User: The target is a DUF6287 domain-containing protein from an unclassified Micromonospora, and the binder is a 66-residue minibinder.

Target: MSVRRTWTLLVSLLLVGGCAWGCGPVGPSPHLTQEELAGTWVNDQGATLEVNSDGTFTAAALRACATKDEPLDFEPDSGQGTWELEAPEALSPYQTVNLRFGPPENFAWDDWLADDDEMFFFIGDPDSNERCTFRRK

Starting design: MPEEIRRALVRLYRKLQILKPNLRHVYDAYAEDPEDPENREAMEIIAELKEITSRDMERVRALLRQ

Predicted complex (target, then binder):
Amino acid sequence: MSVRRTWTLLVSLLLVGGCAWGCGPVGPSPHLTQEELAGTWVNDQGATLEVNSDGTFTAAALRACATKDEPLDFEPDSGQGTWELEAPEALSPYQTVNLRFGPPENFAWDDWLADDDEMFFFIGDPDSNERCTFRRK
Amino acid sequence: MPEEIRRALVRLYRKLQILKPNLRHVYDAYAEDPEDPENREAMEIIAELKEITSRDMERVRALLRQ
């Protein structure tokens, strides 16, 4: 694979993000704001995530849809902490939400994703399309 | 395995996990005009990156099960 072809791919990836709104299957990237993310989010399994406008959150029963035998279930079931919404990226169909759990968990959960009115995290390989999805209450 | 290493591997797995939808997103953009030779080449490279990412996820998972 030539360096020139790799460089062209990277430049093309950047240019795709500059395409006019709605001009292909890429579609518009999410443009959530912190104000829009604030609120109470629930899933069908009974999990809750309270996202406060002051930058704090409270979560309960998050493992309601977590996998049963995956070593990747280190994530907290419940707790509280601070959150941050990452800026949208042109090459991503989602914005990333970072949840930093305080004591006793002291855990950074950096892979929550948000799109439109949904927040979620993937369960296993995304190709299986399994996710734990939260919607506004 | 030391707990710090386990946590780093879990983080790596999660980063690979969120990379895959991004690769799919870009692939679909190039797939709008698959007759363009440059787009076909980009689609091929992105498909290879998806396969590598999936393989790396499996490898990290295998380490976590040790």

How does the binder sit?

Reply: The structures and all effects on binding are computed predictions, not measurements.

The binder's two helices lie across a loop-rich, largely acidic surface. On helix 1, R6 and V10 rest on target F74, R14 pairs with target E75, and I18 meets target L113. Binder Q17 and P21 lie against target F122 and P126, while K20 forms salt bridges with target D125 and D127. Farther along, N22 and H25 meet the target loop from L91 to P93. Helix 2 adds salt bridges from K50 to target D127 and from R61 to target E70.

User: Taking the best design so far as the reference each time, what does L64Y do in helix 2?

Reply: This candidate ranks better and becomes the reference. The leucine only grazes target P71, whereas the tyrosine lies against target F74, plausibly because a broad ring suits that aromatic surface. Helix 1 also gains contacts with target E75, F107 and A108.

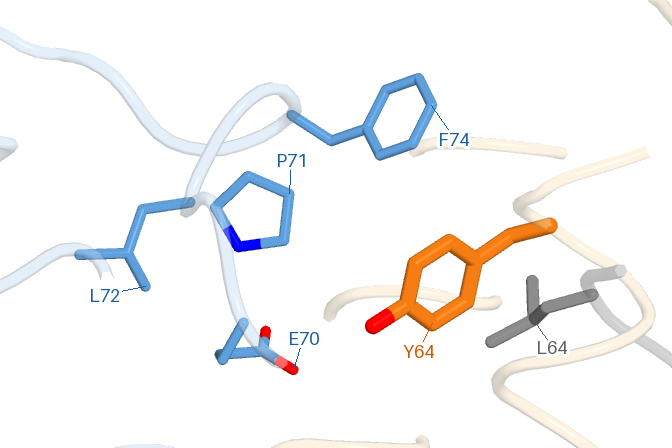
L64Y is shown near target E70, P71, L72 and F74, with the old side chain gray, the new one orange and target residues blue. Here and below, any dashes link polar atoms that lie close in one sampled model; the description keeps to bonds found in a majority of the models.

User: What about Y13F in helix 1?

Reply: Predicted affinity falls, so Y13 stays. The tyrosine brushes target E70, G124 and D125, while phenylalanine makes no lasting contact. Hydrogen bonds from binder S54 to target D125 and from binder R61 to the backbone of target D69 also disappear. The hydroxyl may help organize this polar region.

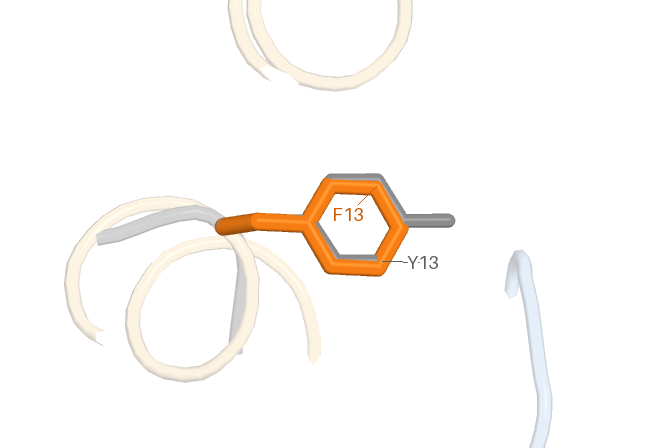
Y13F is shown with the old binder overlaid on the new pose and no target residue near enough to draw.

User: How does H25Y fare?

Reply: Predicted binding is essentially unchanged, and the reference keeps H25. Both rings lie against target L91 and P93. Tyrosine also touches target V26 and hydrogen-bonds to its backbone, but these additions bring no clear benefit.

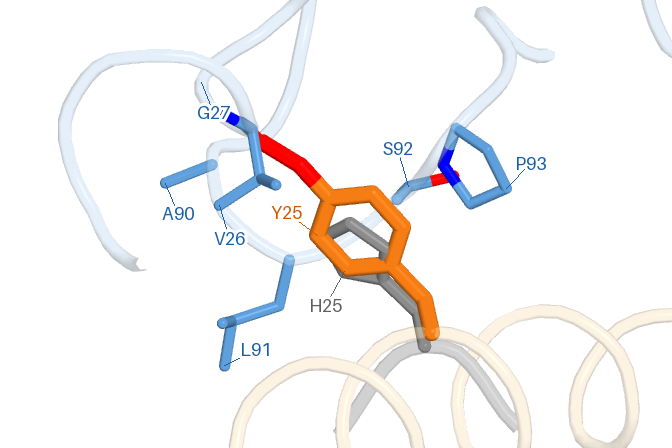
H25Y is shown with target V26 and the loop from A90 to P93.

User: And V10K, which adds a charge to helix 1?

Reply: The modelled interaction gets stronger, and K10 joins Y64 in the reference. Valine touches target F74, E75 and F107. Lysine keeps the F74 contact and forms salt bridges with target E70 and E75, so it seems to suit a spot where an aromatic ring sits among acids. Binder R7 also reaches F74. The gain comes despite binder R11 leaving target A108, R61 losing its bridge to target E70, and R65 leaving target F74.

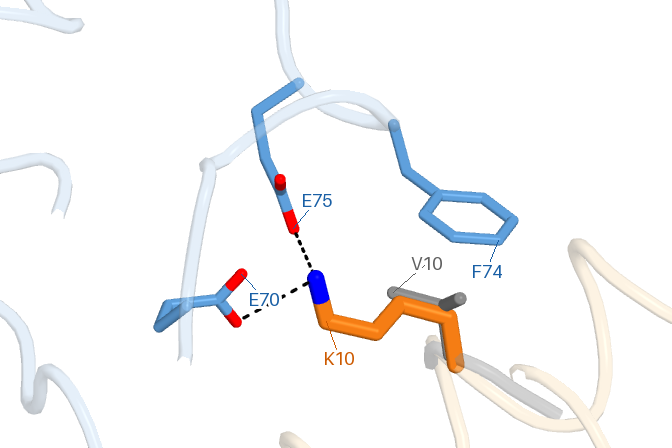
V10K is shown with target E70, F74 and E75, the old binder overlaid on the new pose.

User: What happens with P21I?

Reply: It ranks worse, and the proline is retained. P21 nestles against target Y94, F122 and P126, but isoleucine reaches only the last two, and binder Q17 loses touch with F122. The compact ring, or the local helix shape it imposes, probably fits this cluster better than a branched side chain.

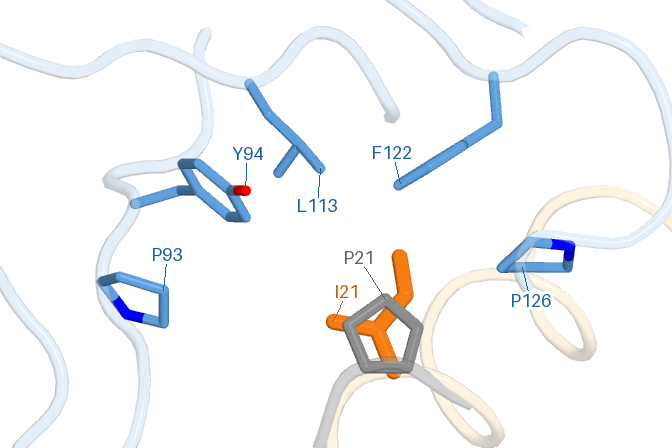
P21I is shown among target P93, Y94, L113, F122 and P126.

User: What does R7L change?

Reply: Predicted affinity holds about level, so R7 remains. Either side chain rests on target F74. Elsewhere, binder R6 and K10 gain salt bridges to target D73, and R11 hydrogen-bonds to the backbone of target A108. Meanwhile, binder K15 loses its bridge to target D110, and M57 leaves target D125 and P126. These shifts may cancel out.

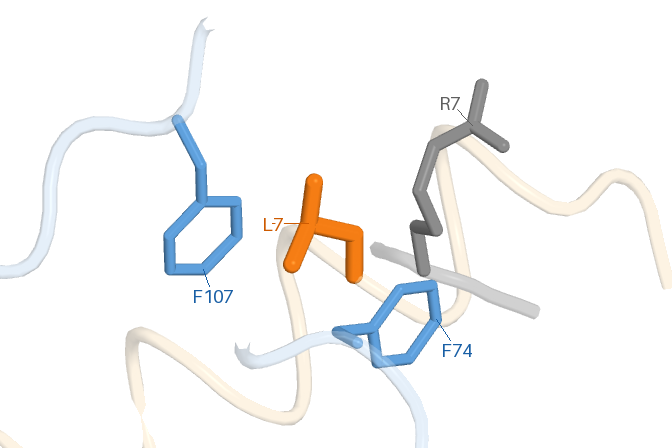
R7L is shown beside target F74 and F107.

User: How about K20V?

Reply: This mutation is expected to reduce affinity and is not kept. Lysine lies along target D125 and P126 and pairs with both D125 and D127. Valine retains only the P126 contact, and the binder shifts. A short, neutral side chain cannot pair with those aspartates, which likely explains the loss.

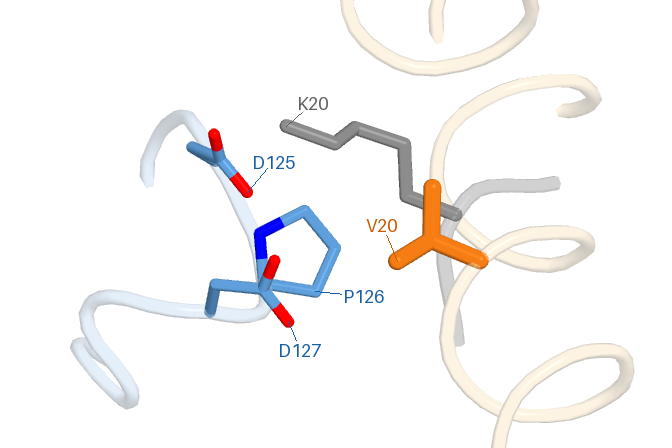
K20V is shown with target D125, P126 and D127.

User: Back at position 25, what does H25L do?

Reply: The modelled interaction gets weaker, so histidine stays. Leucine touches the same target residues, L91, S92 and P93, but the pose moves. Binder R7 gains target F107, while Q17, I18 and P21 lose target F122, L113 and Y94, respectively. Since tyrosine is tolerated here, a flat ring may help seat the middle of helix 1.

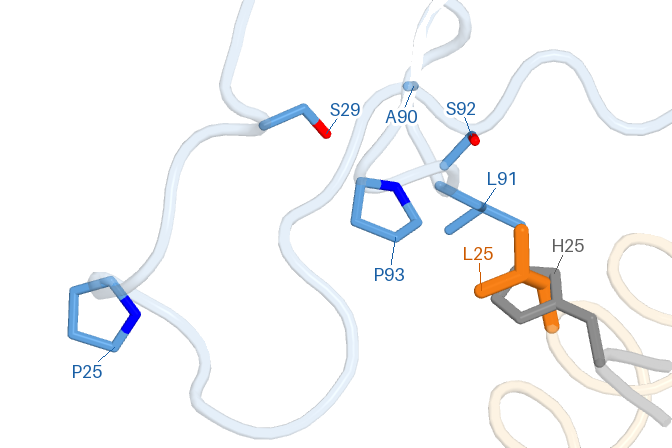
H25L is shown with target P25, S29 and the loop from A90 to P93.

User: What is the outcome for I18F?

Reply: Predicted affinity falls sharply, and the reference keeps I18. Phenylalanine preserves isoleucine's contacts with target D111 and L113 and adds target T96. However, binder K15 loses its bridge to target D110, P21 leaves target Y94, and N22 loses its hydrogen bond to target S92. The ring may be too bulky, disturbing its neighbors on both sides.

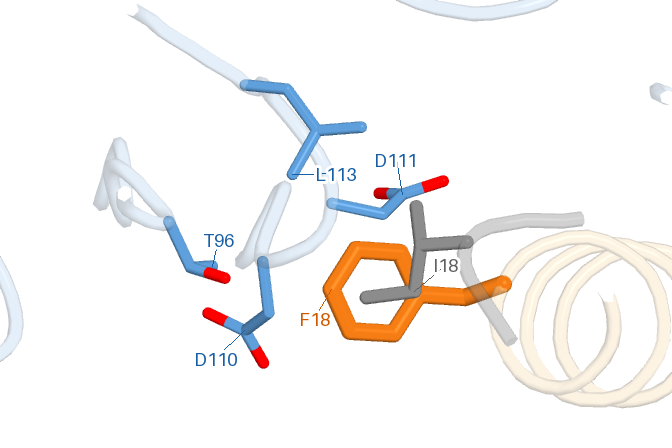
I18F is shown with target T96, D110, D111 and L113.

User: And A29I?

Reply: It ranks about the same and is not carried forward. Alanine rests on target V26, whereas isoleucine only skims target L91. The extra nonpolar bulk apparently finds little to grip at this edge of the interface.

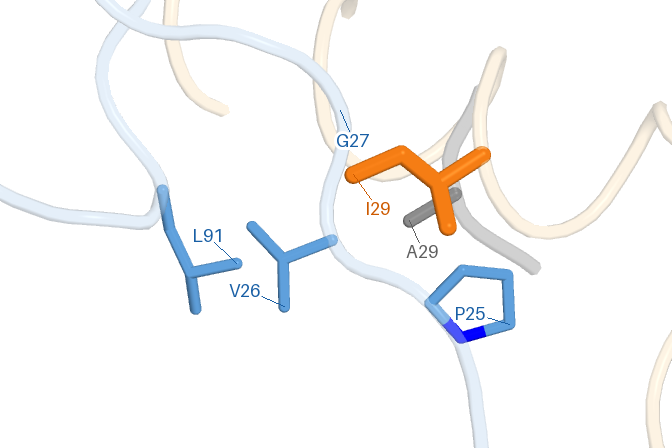
A29I is shown near target P25, V26, G27 and L91.

User: What about R6V, near the start of helix 1?

Reply: Predicted binding is greatly reduced, so R6 stays. Both arginine and valine touch target F74, and the contacts do not explain the drop. Arginine's length, or its charge near an acidic loop, could matter, but that is conjecture.

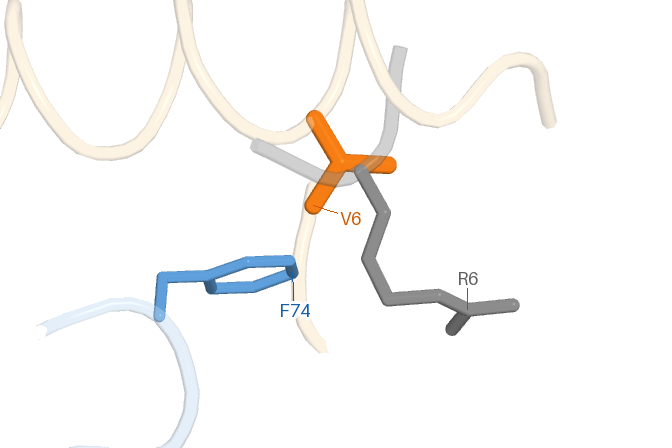
R6V is shown beside target F74.

User: How do K20R and E38H fare together?

Reply: The pair leaves predicted binding about unchanged, and neither is adopted. Arginine keeps target P126 and the bridge to target D127 but gives up D125. Binder position 38 has no persistent target contact with either side chain. The pose shifts: binder I18, P21 and Y30 gain target F122, P93 and V16, respectively, while R7, P21 and M57 lose target F74, P126 and D125. Arginine may be an adequate substitute for lysine, though its effect is not isolated.

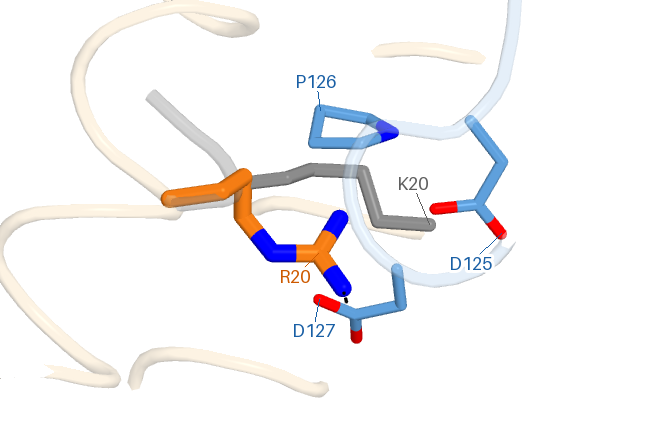
K20R is shown with target D125, P126 and D127.

User: What about R7M with H25N?

Reply: This candidate ranks worse, leaving the reference as it is. Methionine keeps arginine's contact with target F74 and adds target F107. Asparagine hydrogen-bonds to the backbone of target L91, but of histidine's packing against L91, S92 and P93, only P93 remains. Binder P21 also trades target P126 for P93. The result fits a preference for a ring at position 25, although either mutation could be responsible.

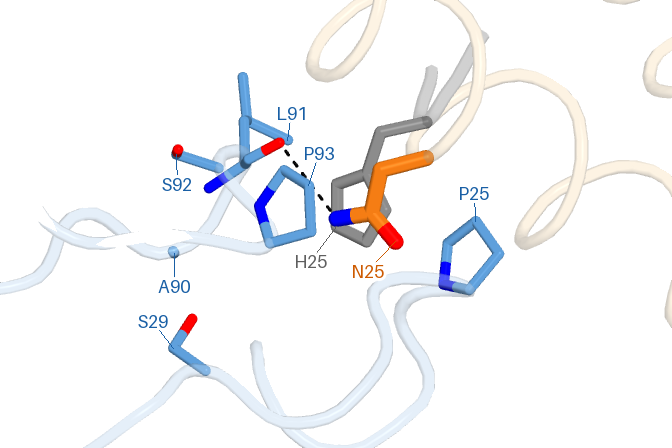
H25N is shown with target P25, S29 and the loop from A90 to P93.

User: What do I18V and E41R do together?

Reply: They are expected to enhance affinity, and both enter the reference. Valine keeps target L113 but releases target D111, which binder K15 now lies against. Position 41 makes no steady contact as either the reference's glutamate or the new arginine. A smaller residue at 18 may ease the fit, consistent with the phenylalanine result, while R41 could help through longer-range attraction to the acidic surface. The credit cannot be divided between them.

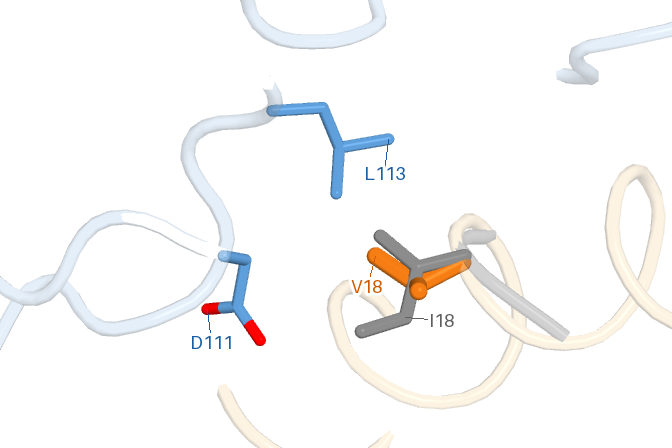
I18V is shown with target D111 and L113.

User: How does Y64K compare?

Reply: The modelled interaction gets much weaker, so Y64 is retained. Lysine forms a salt bridge with target E70 but abandons the tyrosine's contact with target F74. The binder shifts, and its R65 loses target P71 along with bridges to target E70 and D73. With tyrosine ahead of both leucine and lysine, ring packing appears to matter more here than another positive charge.

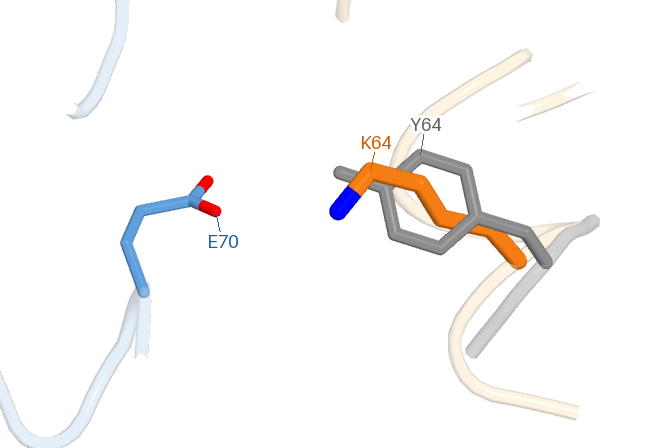
Y64K is shown with target E70, the old binder overlaid on the new pose.

User: And K15L combined with N22H?

Reply: This candidate ranks far worse, and neither mutation is kept. In the reference, K15 bridges to target D110 and D111, while N22 touches and hydrogen-bonds to target S92. The candidate cannot be placed reliably on the target, so its contacts are unknown. Disturbing both polar anchors may be the cause, but their separate roles are unresolved.

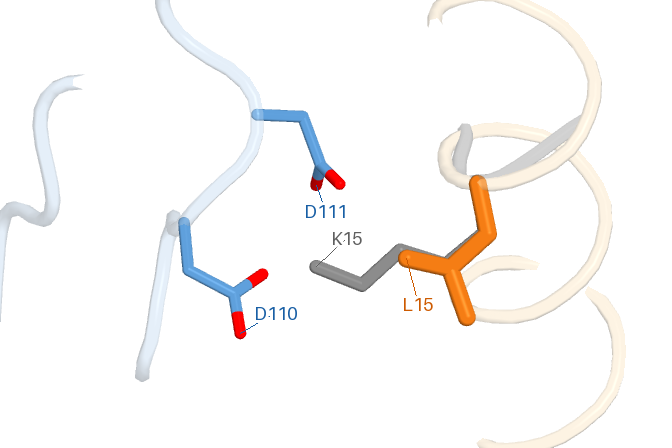
K15L is shown near target D110 and D111, with the variant overlaid on the earlier design's pose.

User: Which design is best overall, and what does this target want from a binder?

Reply: The best carries V10K, I18V, E41R and Y64 in place of L64. It ranks far better than the start, and its interface is predicted with confidence.

Final design: MPEEIRRALKRLYRKLQVLKPNLRHVYDAYAEDPEDPENRRAMEIIAELKEITSRDMERVRALYRQ

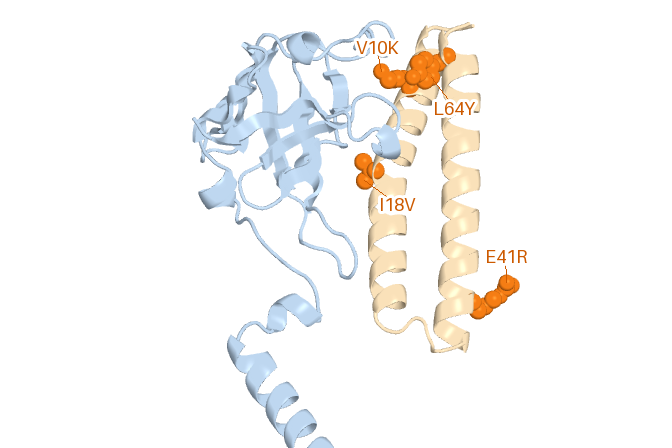
The whole final complex shows the target in pale blue, the binder in pale orange and the side chains changed from the start as orange spheres.

The predictions favor positive side chains placed against the target's acidic loops. Binder K10 pairs with target E70 and E75, and R11, R14 and K15 together cover target E75, D110 and D111. Binder K20 and K50 meet the target's D125 and D127 patch, and R65 pairs with target E70 and D73.

Between these charges, the predictions favor close shape matching. Target F74 takes an aromatic ring from binder position 64 and long side chains from 6 and 10, with 7 more tolerant. Target L113 suits a modest aliphatic residue at binder 18, and target Y94, F122 and P126 suit proline at 21, with Q17 alongside. The target loop from L91 to P93 seems to prefer a ring at binder 25, next to the hydrogen bond from N22.

The changes to avoid in the binder are a bulky ring at 18, valine at 6 or 20, isoleucine at 21, leucine at 25, lysine at 64, loss of the Y13 hydroxyl, and K15L together with N22H. A new contact or salt bridge is not expected to help if it unseats the packing around it.